# Side-chain recognition between a minibinder and a tyrosine recombinase

A histidine projects from a helix of the target, with a second histidine one turn before it and an isoleucine one turn after, so that polar and nonpolar surfaces lie side by side. The target is a tyrosine-type recombinase/integrase from *Lactobacillus delbrueckii*, and its partner is a 92-residue minibinder.

Target sequence: MPKYVKSGKVNRKSPKSYFEAAQVKEILDQIDQTTQAGKRDYALLVLLFTCGLRTIEASRAKVKDITILGASRVLLVQGKGKADASDYVPLPDHVYTVLTDYLTTRGIDAKDIPACTEPLFTSTSNRSKGQTLSTRSISKICKTRFIKAGFNDPKWTAHSTRHTAGILSLELGHSQRDTQLMLRHASGDTTNIYLHQIGKLGNSATADISKAIFD

Starting binder sequence: MSEEELEELDRELELRAMAWFPKIAKRFAKEGIFLLDLDLTKDDLKFVVVAPSGEIRSYKFAFDPNNHNVDEYIEQMLALYRKVQEEERRRQ

This is the structural model for those sequences.
């Protein structure tokens, strides 16, 4: 059992830099998806909120990192100090659909994903169109979208998306261990690498977060 | 600082937070404190914990990007946690 309240509701009096699922939905609903930039921002925020990516993980992600491990669709994630993706997070079906809808605006069909080495998220500005979104650009996108939805306080930053994913995982009854696995926190215990991989594939935290936001 | 230098600093601080997190989380766990989040900016260290009571608590204090001594920061983080817990106990 976790060392904090088992599966129970987290005390909301303390947190000041996370969103409730209803607030995440409010943010996402404000994004105009009739443009490529809008579909990109929507896909980016959906991924950040449901899968808890760090901004640098989203910046480094490549289209081909969307793949299948075993029977589960995943996003491969580049770890600290590694040139290639070395970790992963389960992708809920709805999140995959959101990503592929965005990629279609770039002329990338789902069948092309395995071979596509392009960045997962790219700039739509005239100066840098097609280039990788930097961590600062991702942070600015997040902040802009929070403000447009009425969440205009310095406490809400791009990191708030990952914070929200962690809290929603705990609130939905996932253990500290399942939440750590979803967030890709290093354990430091190399003898548990096999259990880590098995636990992540069976981890339903991202799917449950997706249901809480979209259902 | 130039836009490019700020960009590189932000990137380095995210990587540093990733590298520091396991050591800080392990130390907090010895006290029954679950580290949920660590965020380093050019001005602030921010962290979020789940206390042994189950309460979520957020903390912030001044951070020096040129100081790489994670053990010193662990001591400061725990000291701040204990100070706030003591202050709240006295108010009750």
């Amino acid at each position: 059992m976790p060392k904090y309240v088992k599966s129970g509701k987290v005390n909301r009096k303390s947190p000041k830099s996370y969103f409730e699922a209803a607030q995440v939905k409010e943010i996402l609903d404000q994004i105009d998806q009739t443009t490529q930039a809008g579909k990109r921002d929507y896909a980016l925020l959906v991924l950040l909120f449901t899968c808890g990516l760090r901004t640098i993980e989203a910046s480094r992600a490549k289209v081909k990192d969307i793949t299948i491990l075993g029977a589960s669709r995943v996003l491969l994630v580049q770890g600290k100090g590694k040139a290639d993706a070395s970790d992963y997070v389960p992708l809920p079906d709805h999140v995959y659909t959101v990503l592929t809808d965005y990629l279609t605006t770039r002329g990338i069909d789902a069948k092309d994903i395995p071979a596509c080495t392009e960045p997962l998220f790219t700039s739509t500005s005239n100066r840098s169109k097609g280039q990788t979104l930097s961590t600062r650009s991702i942070s600015k996108i997040c902040k802009t979208r929070f403000i447009k939805a009425g969440f205009n306080d310095p406490k809400w930053t791009a990191h708030s998306t990952r914070h929200t994913a962690g809290i929603l995982s705990l609130e939905l009854g996932h253990s500290q261990r399942d939440t750590q696995l979803m967030l890709r926190h290093a354990s430091g215990d190399t003898t548990n690498i096999y259990l880590h991989q098995i636990g992540k594939l069976g981890n339903s935290a991202t799917a449950d977060i997706s249901k809480a936001i979209f259902d | 600082m130039s836009e490019e230098e700020l960009e590189e600093l932000d990137r380095e601080l995210e990587l540093r937070a990733m590298a520091w997190f396991p050591k800080i989380a392990k130390r907090f766990a010895k006290e029954g404190i679950f580290l949920l989040d660590l965020d380093l900016t050019k001005d602030d260290l921010k962290f979020v914990v789940v206390a042994p009571s189950g309460e979520i608590r957020s903390y912030k204090f001044a951070f020096d990007p040129n100081n790489h001594n994670v053990d010193e920061y662990i001591e400061q983080m725990l000291a701040l946690y204990r100070k706030v817990q003591e202050e709240e106990r006295r108010r009750q």

That central histidine, target His163, meets binder Val48. The binder's first strand lies against the same helix, while its first helix reaches target Thr55, Ile56 and Arg136. All structures and outcomes here are computed predictions, not laboratory measurements. Every substitution is in the binder, and each variant is compared with its parent, the best design up to that point.

## 1. Pro22→Ile and Asp39→Glu

Together, Pro22→Ile and Asp39→Glu are expected to lower affinity for the target. In the parent, Pro22 in the first helix rests against target Ala186, and Asp39 in the first strand against target His159. The variant cannot be placed reliably on the target, and the effects of the two substitutions cannot be separated. Neither is kept.

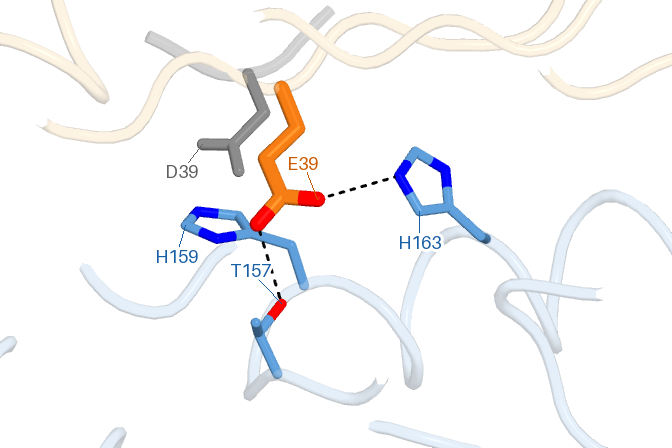
Asp39→Glu near target His159 and His163, with the old side chain in gray, the new one in orange and target residues in blue. In every panel, a dashed line is a polar contact in that particular model; the text goes by what most predictions agree on, which may be fewer bonds.

## 2. Ile56→Met

Introducing Ile56→Met is predicted to weaken binding. Binder Ile56, in the third strand, makes a hydrophobic contact with target Ile167. Methionine is also nonpolar, yet it yields no dependable binding geometry, which suggests that the compact, branched shape of isoleucine matters. Isoleucine stays.

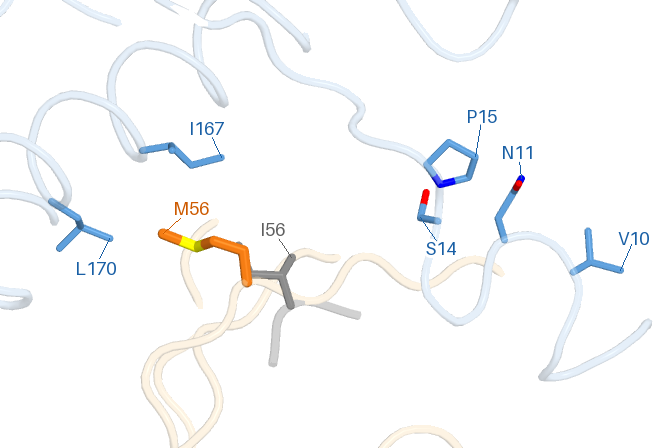
Binder Ile56→Met with target Pro15, Ile167 and Leu170.

## 3. Glu7→His

For predicted binding, Glu7→His is harmful. Glu7, in the first helix, hydrogen-bonds to target Ser134 and lies against Arg136; with histidine, the arrangement of the complex becomes uncertain. A flexible carboxylate probably suits a hydroxyl and a neighboring positive charge better than a mostly neutral ring does. The parent stands.

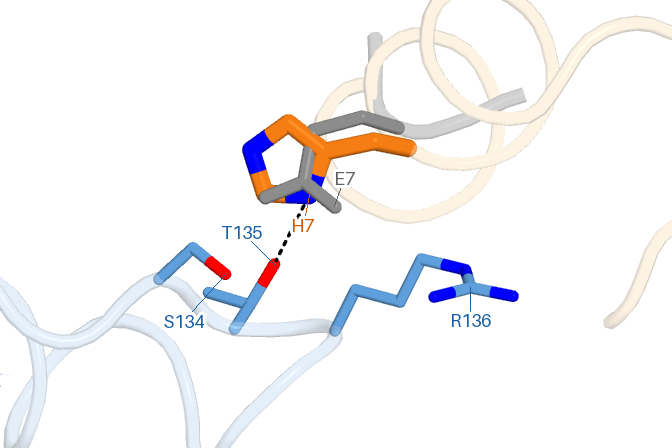
Glu7→His beside target Ser134, Thr135 and Arg136.

## 4. Arg11→Leu

Relative to the parent, the Arg11→Leu variant reduces modelled binding. Arg11, in the first helix, leans on the target's Ile56. Leucine might seem a natural partner for that residue, but the variant has no well-defined placement. The position may prefer a long chain with a polar tip, although the contacts do not establish this. Leucine is dropped.

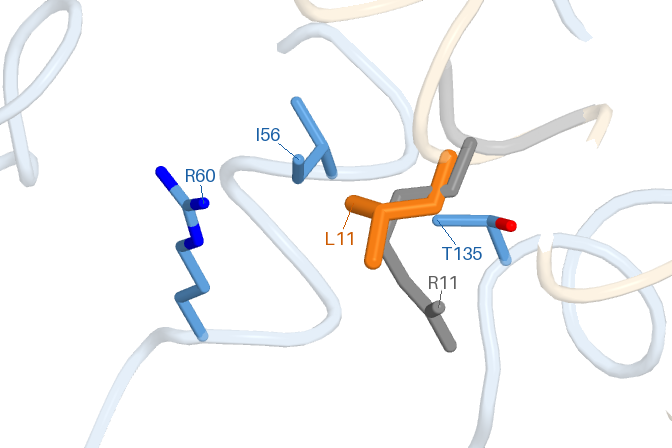
Arg11→Leu with target Ile56, Arg60 and Thr135.

## 5. Ser58→Phe

Ser58→Phe is expected to raise affinity for the target. Serine, in the third strand, only grazes target Ser14. Phenylalanine forms a main-chain hydrogen bond with Ser14 and fits against target Ser14, Lys16, Ser17, Tyr18, His163 and Ile167. The ring appears to fill a space between the target's N-terminal loop and its histidine-bearing helix.

The binder also shifts: its Met18 gains contact with target Gly79, its Leu80 meets target Arg12, and its Glu88 forms a salt bridge with target Lys13. Phe58 is carried forward.

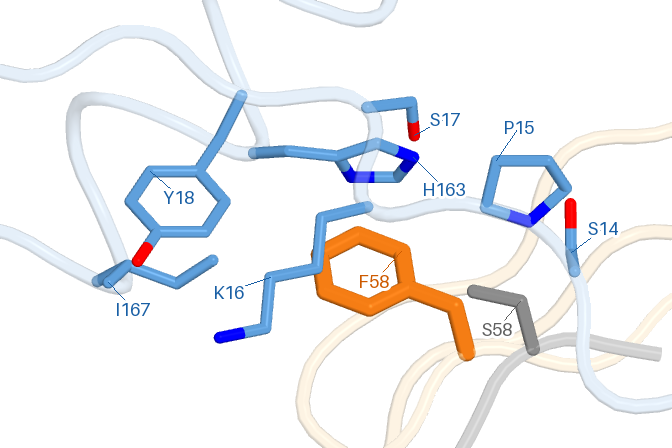
Ser58→Phe among target Ser14 to Tyr18, His163 and Ile167.

## 6. Asp39→Leu and Glu88→Val

Introducing Asp39→Leu with Glu88→Val is predicted to lower binding. Leu39 still touches target His159, but Val88, in the second helix, gives up the salt bridge to target Lys13. Binder Phe58 also loses target Lys16, and binder Leu80 loses target Arg12. The missing charge pair is a plausible cause, though neither substitution is tested alone. Both are set aside.

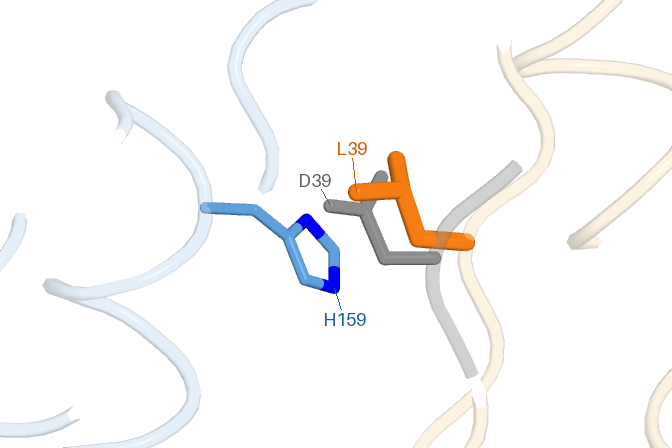
Asp39→Leu next to target His159.

## 7. Lys60→Asp

For computed binding, Lys60→Asp is beneficial. Lys60, in the third strand, touches target Ser14 within a loop rich in positive charge. Aspartate forms salt bridges with target Lys9 and Arg12 and pairs its backbone with that of Arg12, so the reversal probably turns repulsion into attraction.

Further salt bridges join binder Asp44 to target Lys9 and binder Glu55 to target Lys13. Binder Phe61 reaches target Asn11, while Phe58 loses its packing against target Ser14. This variant becomes the parent.

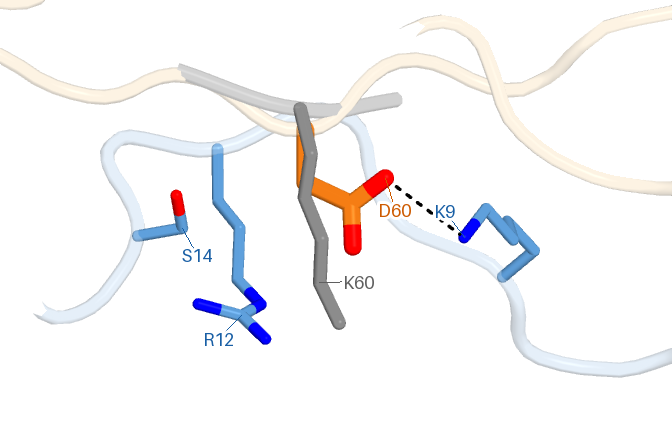
Lys60→Asp with target Lys9, Arg12 and Ser14.

## 8. Tyr59→Arg

Compared with the parent, the Tyr59→Arg variant weakens predicted binding. Tyr59, in the third strand, lies against target Lys13, whereas arginine finds no lasting partner, perhaps because the basic loop repels it. Elsewhere, binder Asp37 gains a hydrogen bond to target His185, but the losses include the bridge from binder Asp44 to target Lys9. Tyrosine is retained.

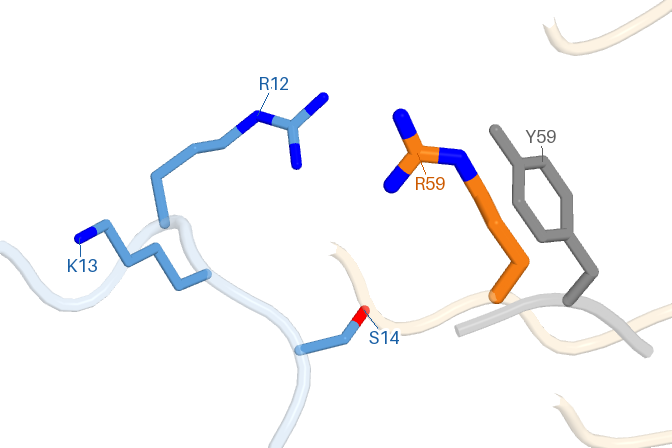
Tyr59→Arg alongside target Arg12, Lys13 and Ser14.

## 9. Arg57→Glu

Arg57→Glu is expected to increase affinity for the target. Arg57, in the third strand, holds a positive charge close to target Lys13. Glutamate lies against that lysine and forms a salt bridge with it. Replacing like charges with opposite ones is the simplest explanation, and Glu57 is kept.

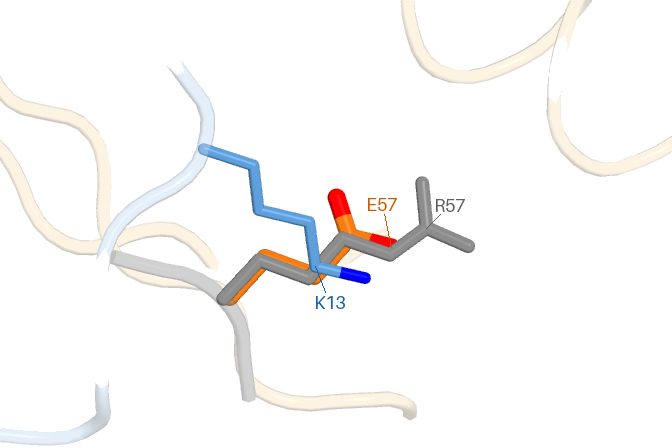
Arg57→Glu beside target Lys13.

## 10. Phe58→Gln

Introducing Phe58→Gln is predicted to reduce binding. Glutamine preserves the main-chain bond to target Ser14 and the contact with Lys16, and it adds hydrogen bonds to target Pro15 and Ser17. However, it no longer touches target Tyr18, His163 or Ile167. The polar bonds apparently cannot replace a ring that spans loop and helix, and phenylalanine stays.

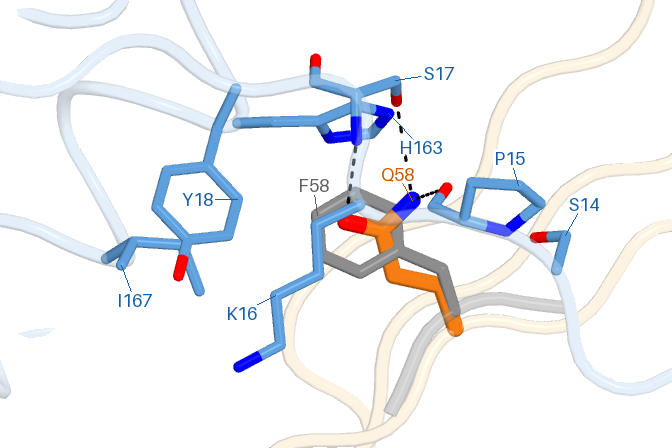
Phe58→Gln with target Ser14 to Tyr18, His163 and Ile167.

## 11. Glu55→Trp and Ala62→Tyr

For modelled binding, Glu55→Trp combined with Ala62→Tyr is detrimental. Both sit in the third strand. Glu55 has no persistent target contact in this parent, and tryptophan acquires none. Tyr62 keeps alanine's backbone hydrogen bond to target Asn11 but loses its contact with Lys9.

Elsewhere, binder Asp39 gains a hydrogen bond to target His163 as binder Asp37 loses one to target His159. These mixed changes do not clearly explain the result. The parent is unchanged.

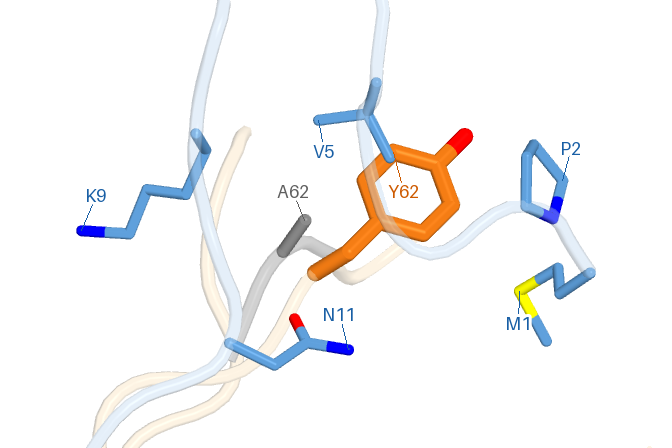
Ala62→Tyr near target Val5, Lys9 and Asn11.

## 12. Phe61→Glu

Relative to the parent, the Phe61→Glu variant sharply reduces predicted binding. Phe61, in the third strand, rests on target Asn11, while glutamate merely brushes Gly8 and Asn11. Binder Ala62 loses its backbone bond to Asn11, and binder Asp37 its hydrogen bonds to target His159 and His163. Such scattered losses suggest that a hydrophobic residue here helps seat the sheet. Glutamate is not adopted.

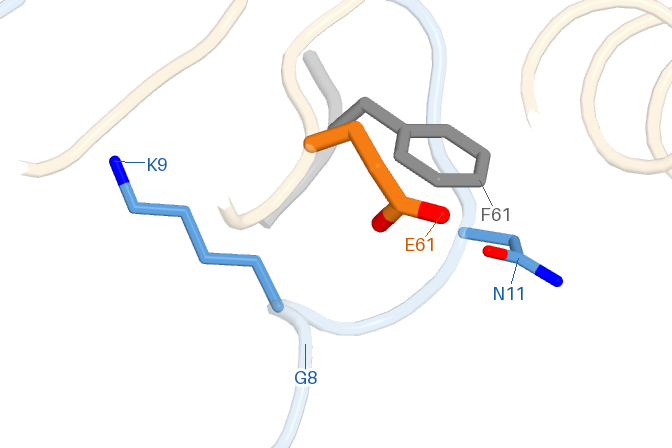
Phe61→Glu with target Gly8, Lys9 and Asn11.

## 13. Asp37→Pro

Asp37→Pro is expected to lower affinity greatly. Asp37, in the first strand, hydrogen-bonds to target His159 and His163 and forms a salt bridge with Arg162. With proline, no reliable complex emerges. Proline removes both the carboxylate and the backbone amide hydrogen, so it may distort the strand as well as erase these bonds. Aspartate remains.

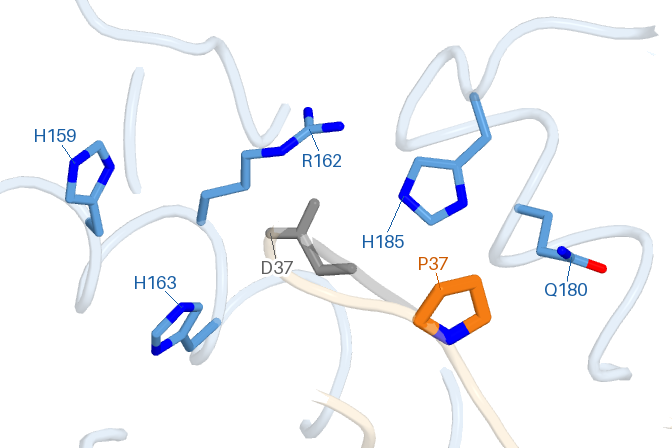
Asp37→Pro among target His159, Arg162, His163 and His185.

## 14. Asp44→Ala and Phe58→Trp

Introducing Asp44→Ala with Phe58→Trp is predicted to weaken binding severely. Alanine, in the second strand, removes the salt bridge to target Lys9. Trp58 retains the main-chain bond to target Ser14 and touches Ser14, Lys16, Tyr18 and Ile167, but loses Ser17 and His163. The missing charge, the larger ring or both could be responsible, despite a new backbone bond from binder Asp60 to target Asn11. Neither substitution is kept.

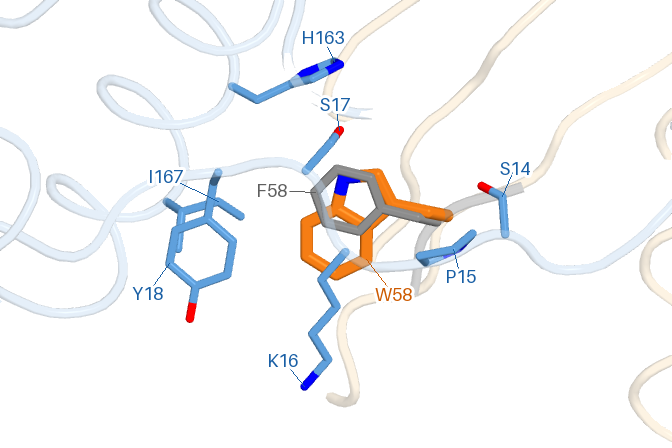
Phe58→Trp amid target Ser14 to Tyr18, His163 and Ile167.

## 15. Leu36→His

For predicted binding, Leu36→His is unfavorable. Leu36, in the first strand, covers target Gly166 and Leu170. Histidine keeps the Gly166 contact and a backbone hydrogen bond to target His185 but loses Leu170, and binder Asp37 no longer presses against target Arg162. This nonpolar patch seems to prefer an aliphatic partner, and leucine stays.

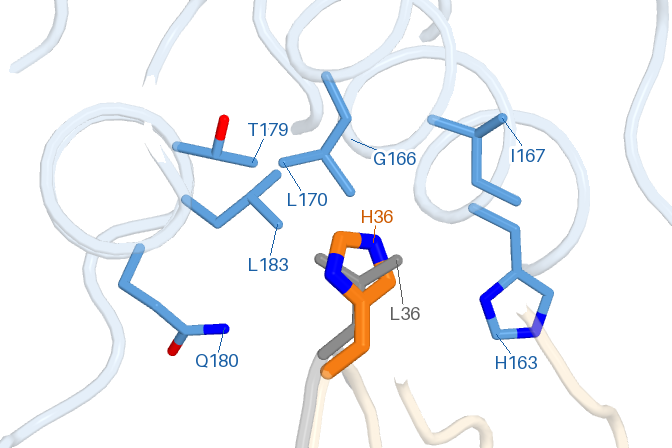
Leu36→His with target Gly166, Ile167, Leu170 and Leu183.

## 16. Leu35→Lys

Against the parent, the Leu35→Lys variant greatly diminishes computed binding. Leu35, in the first strand, has no consistent contact with the target, yet lysine leaves the binder without a trustworthy placement. Interface contacts do not explain this; the leucine may support the binder's own fold. It is retained.

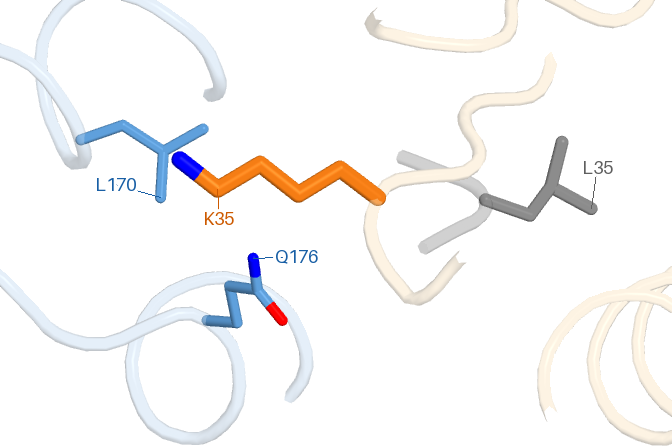
Leu35→Lys, laid onto the parent's pose, with target Leu170 and Gln176.

## 17. Asp60→Glu and Leu80→Gln

Together, Asp60→Glu and Leu80→Gln are expected to decrease affinity. In this parent, Asp60 forms a salt bridge with target Lys9 and a backbone bond with Arg12; glutamate keeps both and adds a bridge to Arg12. In the second helix, Leu80 touches target Asn11 and Arg12, but glutamine reaches only Asn11. Binder Ala62 also loses its backbone bond to Asn11. Looser packing may outweigh the added charge pair, though neither substitution is isolated. Both are dropped.

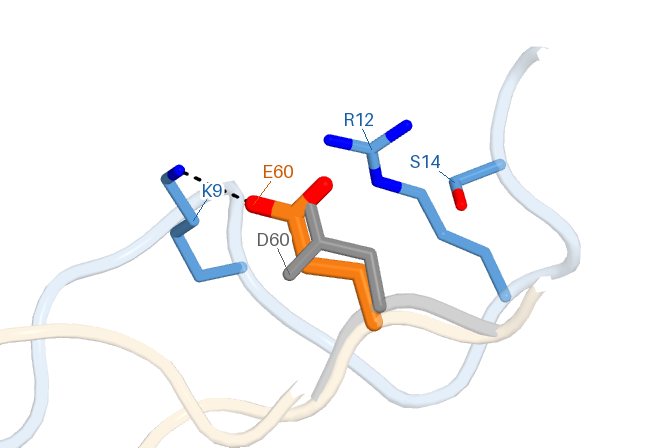
Asp60→Glu beside target Lys9, Arg12 and Ser14.

## 18. Arg11→Glu and Phe61→Ile

Introducing Arg11→Glu with Phe61→Ile is predicted to raise binding. Each residue keeps its predecessor's partners: Glu11 touches target Ile56 and Thr135, and Ile61 touches target Asn11. Hydrogen bonds appear from binder Asp39, Ile56 and Phe58 to target His163, Lys16 and Ser14, respectively. Meanwhile, binder Met18 and Ala19 lose target Lys80, and binder Asp37 loses its bond to target His159.

Glutamate may suit the generally basic site while isoleucine preserves hydrophobic character, but neither can be credited alone. Both are carried forward.

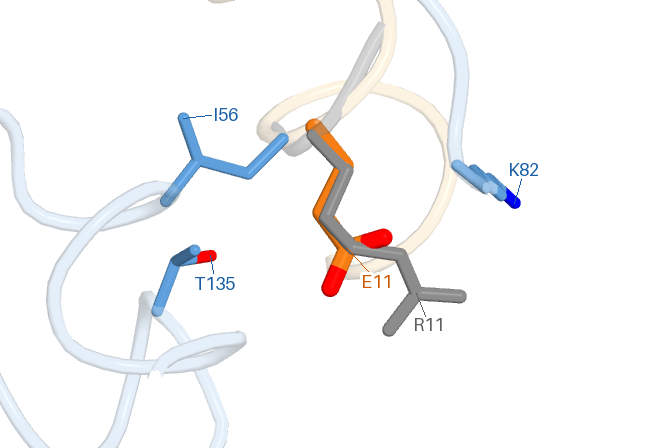
Arg11→Glu with target Ile56, Lys82 and Thr135.

## What the target wants from a binder

The best design of the series combines Arg11→Glu, Arg57→Glu, Ser58→Phe, Lys60→Asp and Phe61→Ile. Its interface is modelled with confidence, and its predicted binding is far better than that of the starting design.

Final binder sequence: MSEEELEELDEELELRAMAWFPKIAKRFAKEGIFLLDLDLTKDDLKFVVVAPSGEIEFYDIAFDPNNHNVDEYIEQMLALYRKVQEEERRRQ

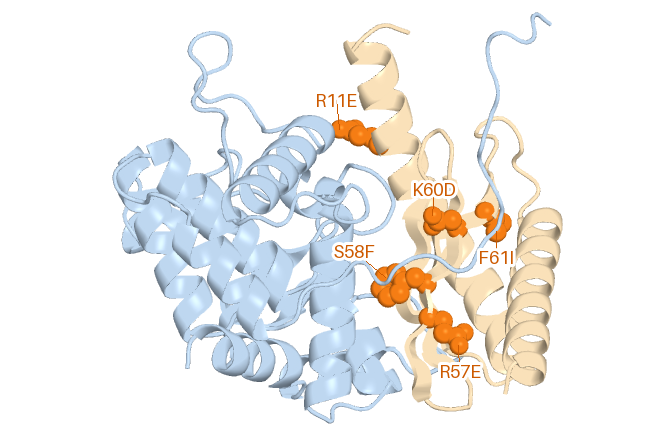
The whole final complex, with the target in pale blue, the binder in pale orange and side chains that differ from the start as orange spheres.

The predictions favor a third strand that pairs its backbone with the target's basic N-terminal loop and complements its charge. Binder Glu57 and Asp60, joined by Asp44 and Glu88, supply acids for target Lys9, Arg12 and Lys13. Binder Tyr59 and a hydrophobic residue at position 61 add packing. At position 58, phenylalanine links the loop to target His163 and Ile167 and is preferred to serine or glutamine.

Along the histidine-bearing helix, the models favor binder Leu36 and Ile56 against the nonpolar patch, and Asp37 against target Arg162 and His163. In the binder's first helix, they favor glutamate at position 7, beside target Arg136, and a long polar side chain over leucine at position 11.

The predictions argue against positive charge at binder positions 57, 59 and 60. The largest predicted losses from single substitutions come from proline at position 37 and from a charge at hydrophobic position 35 or 61, so even a residue with little target contact deserves care.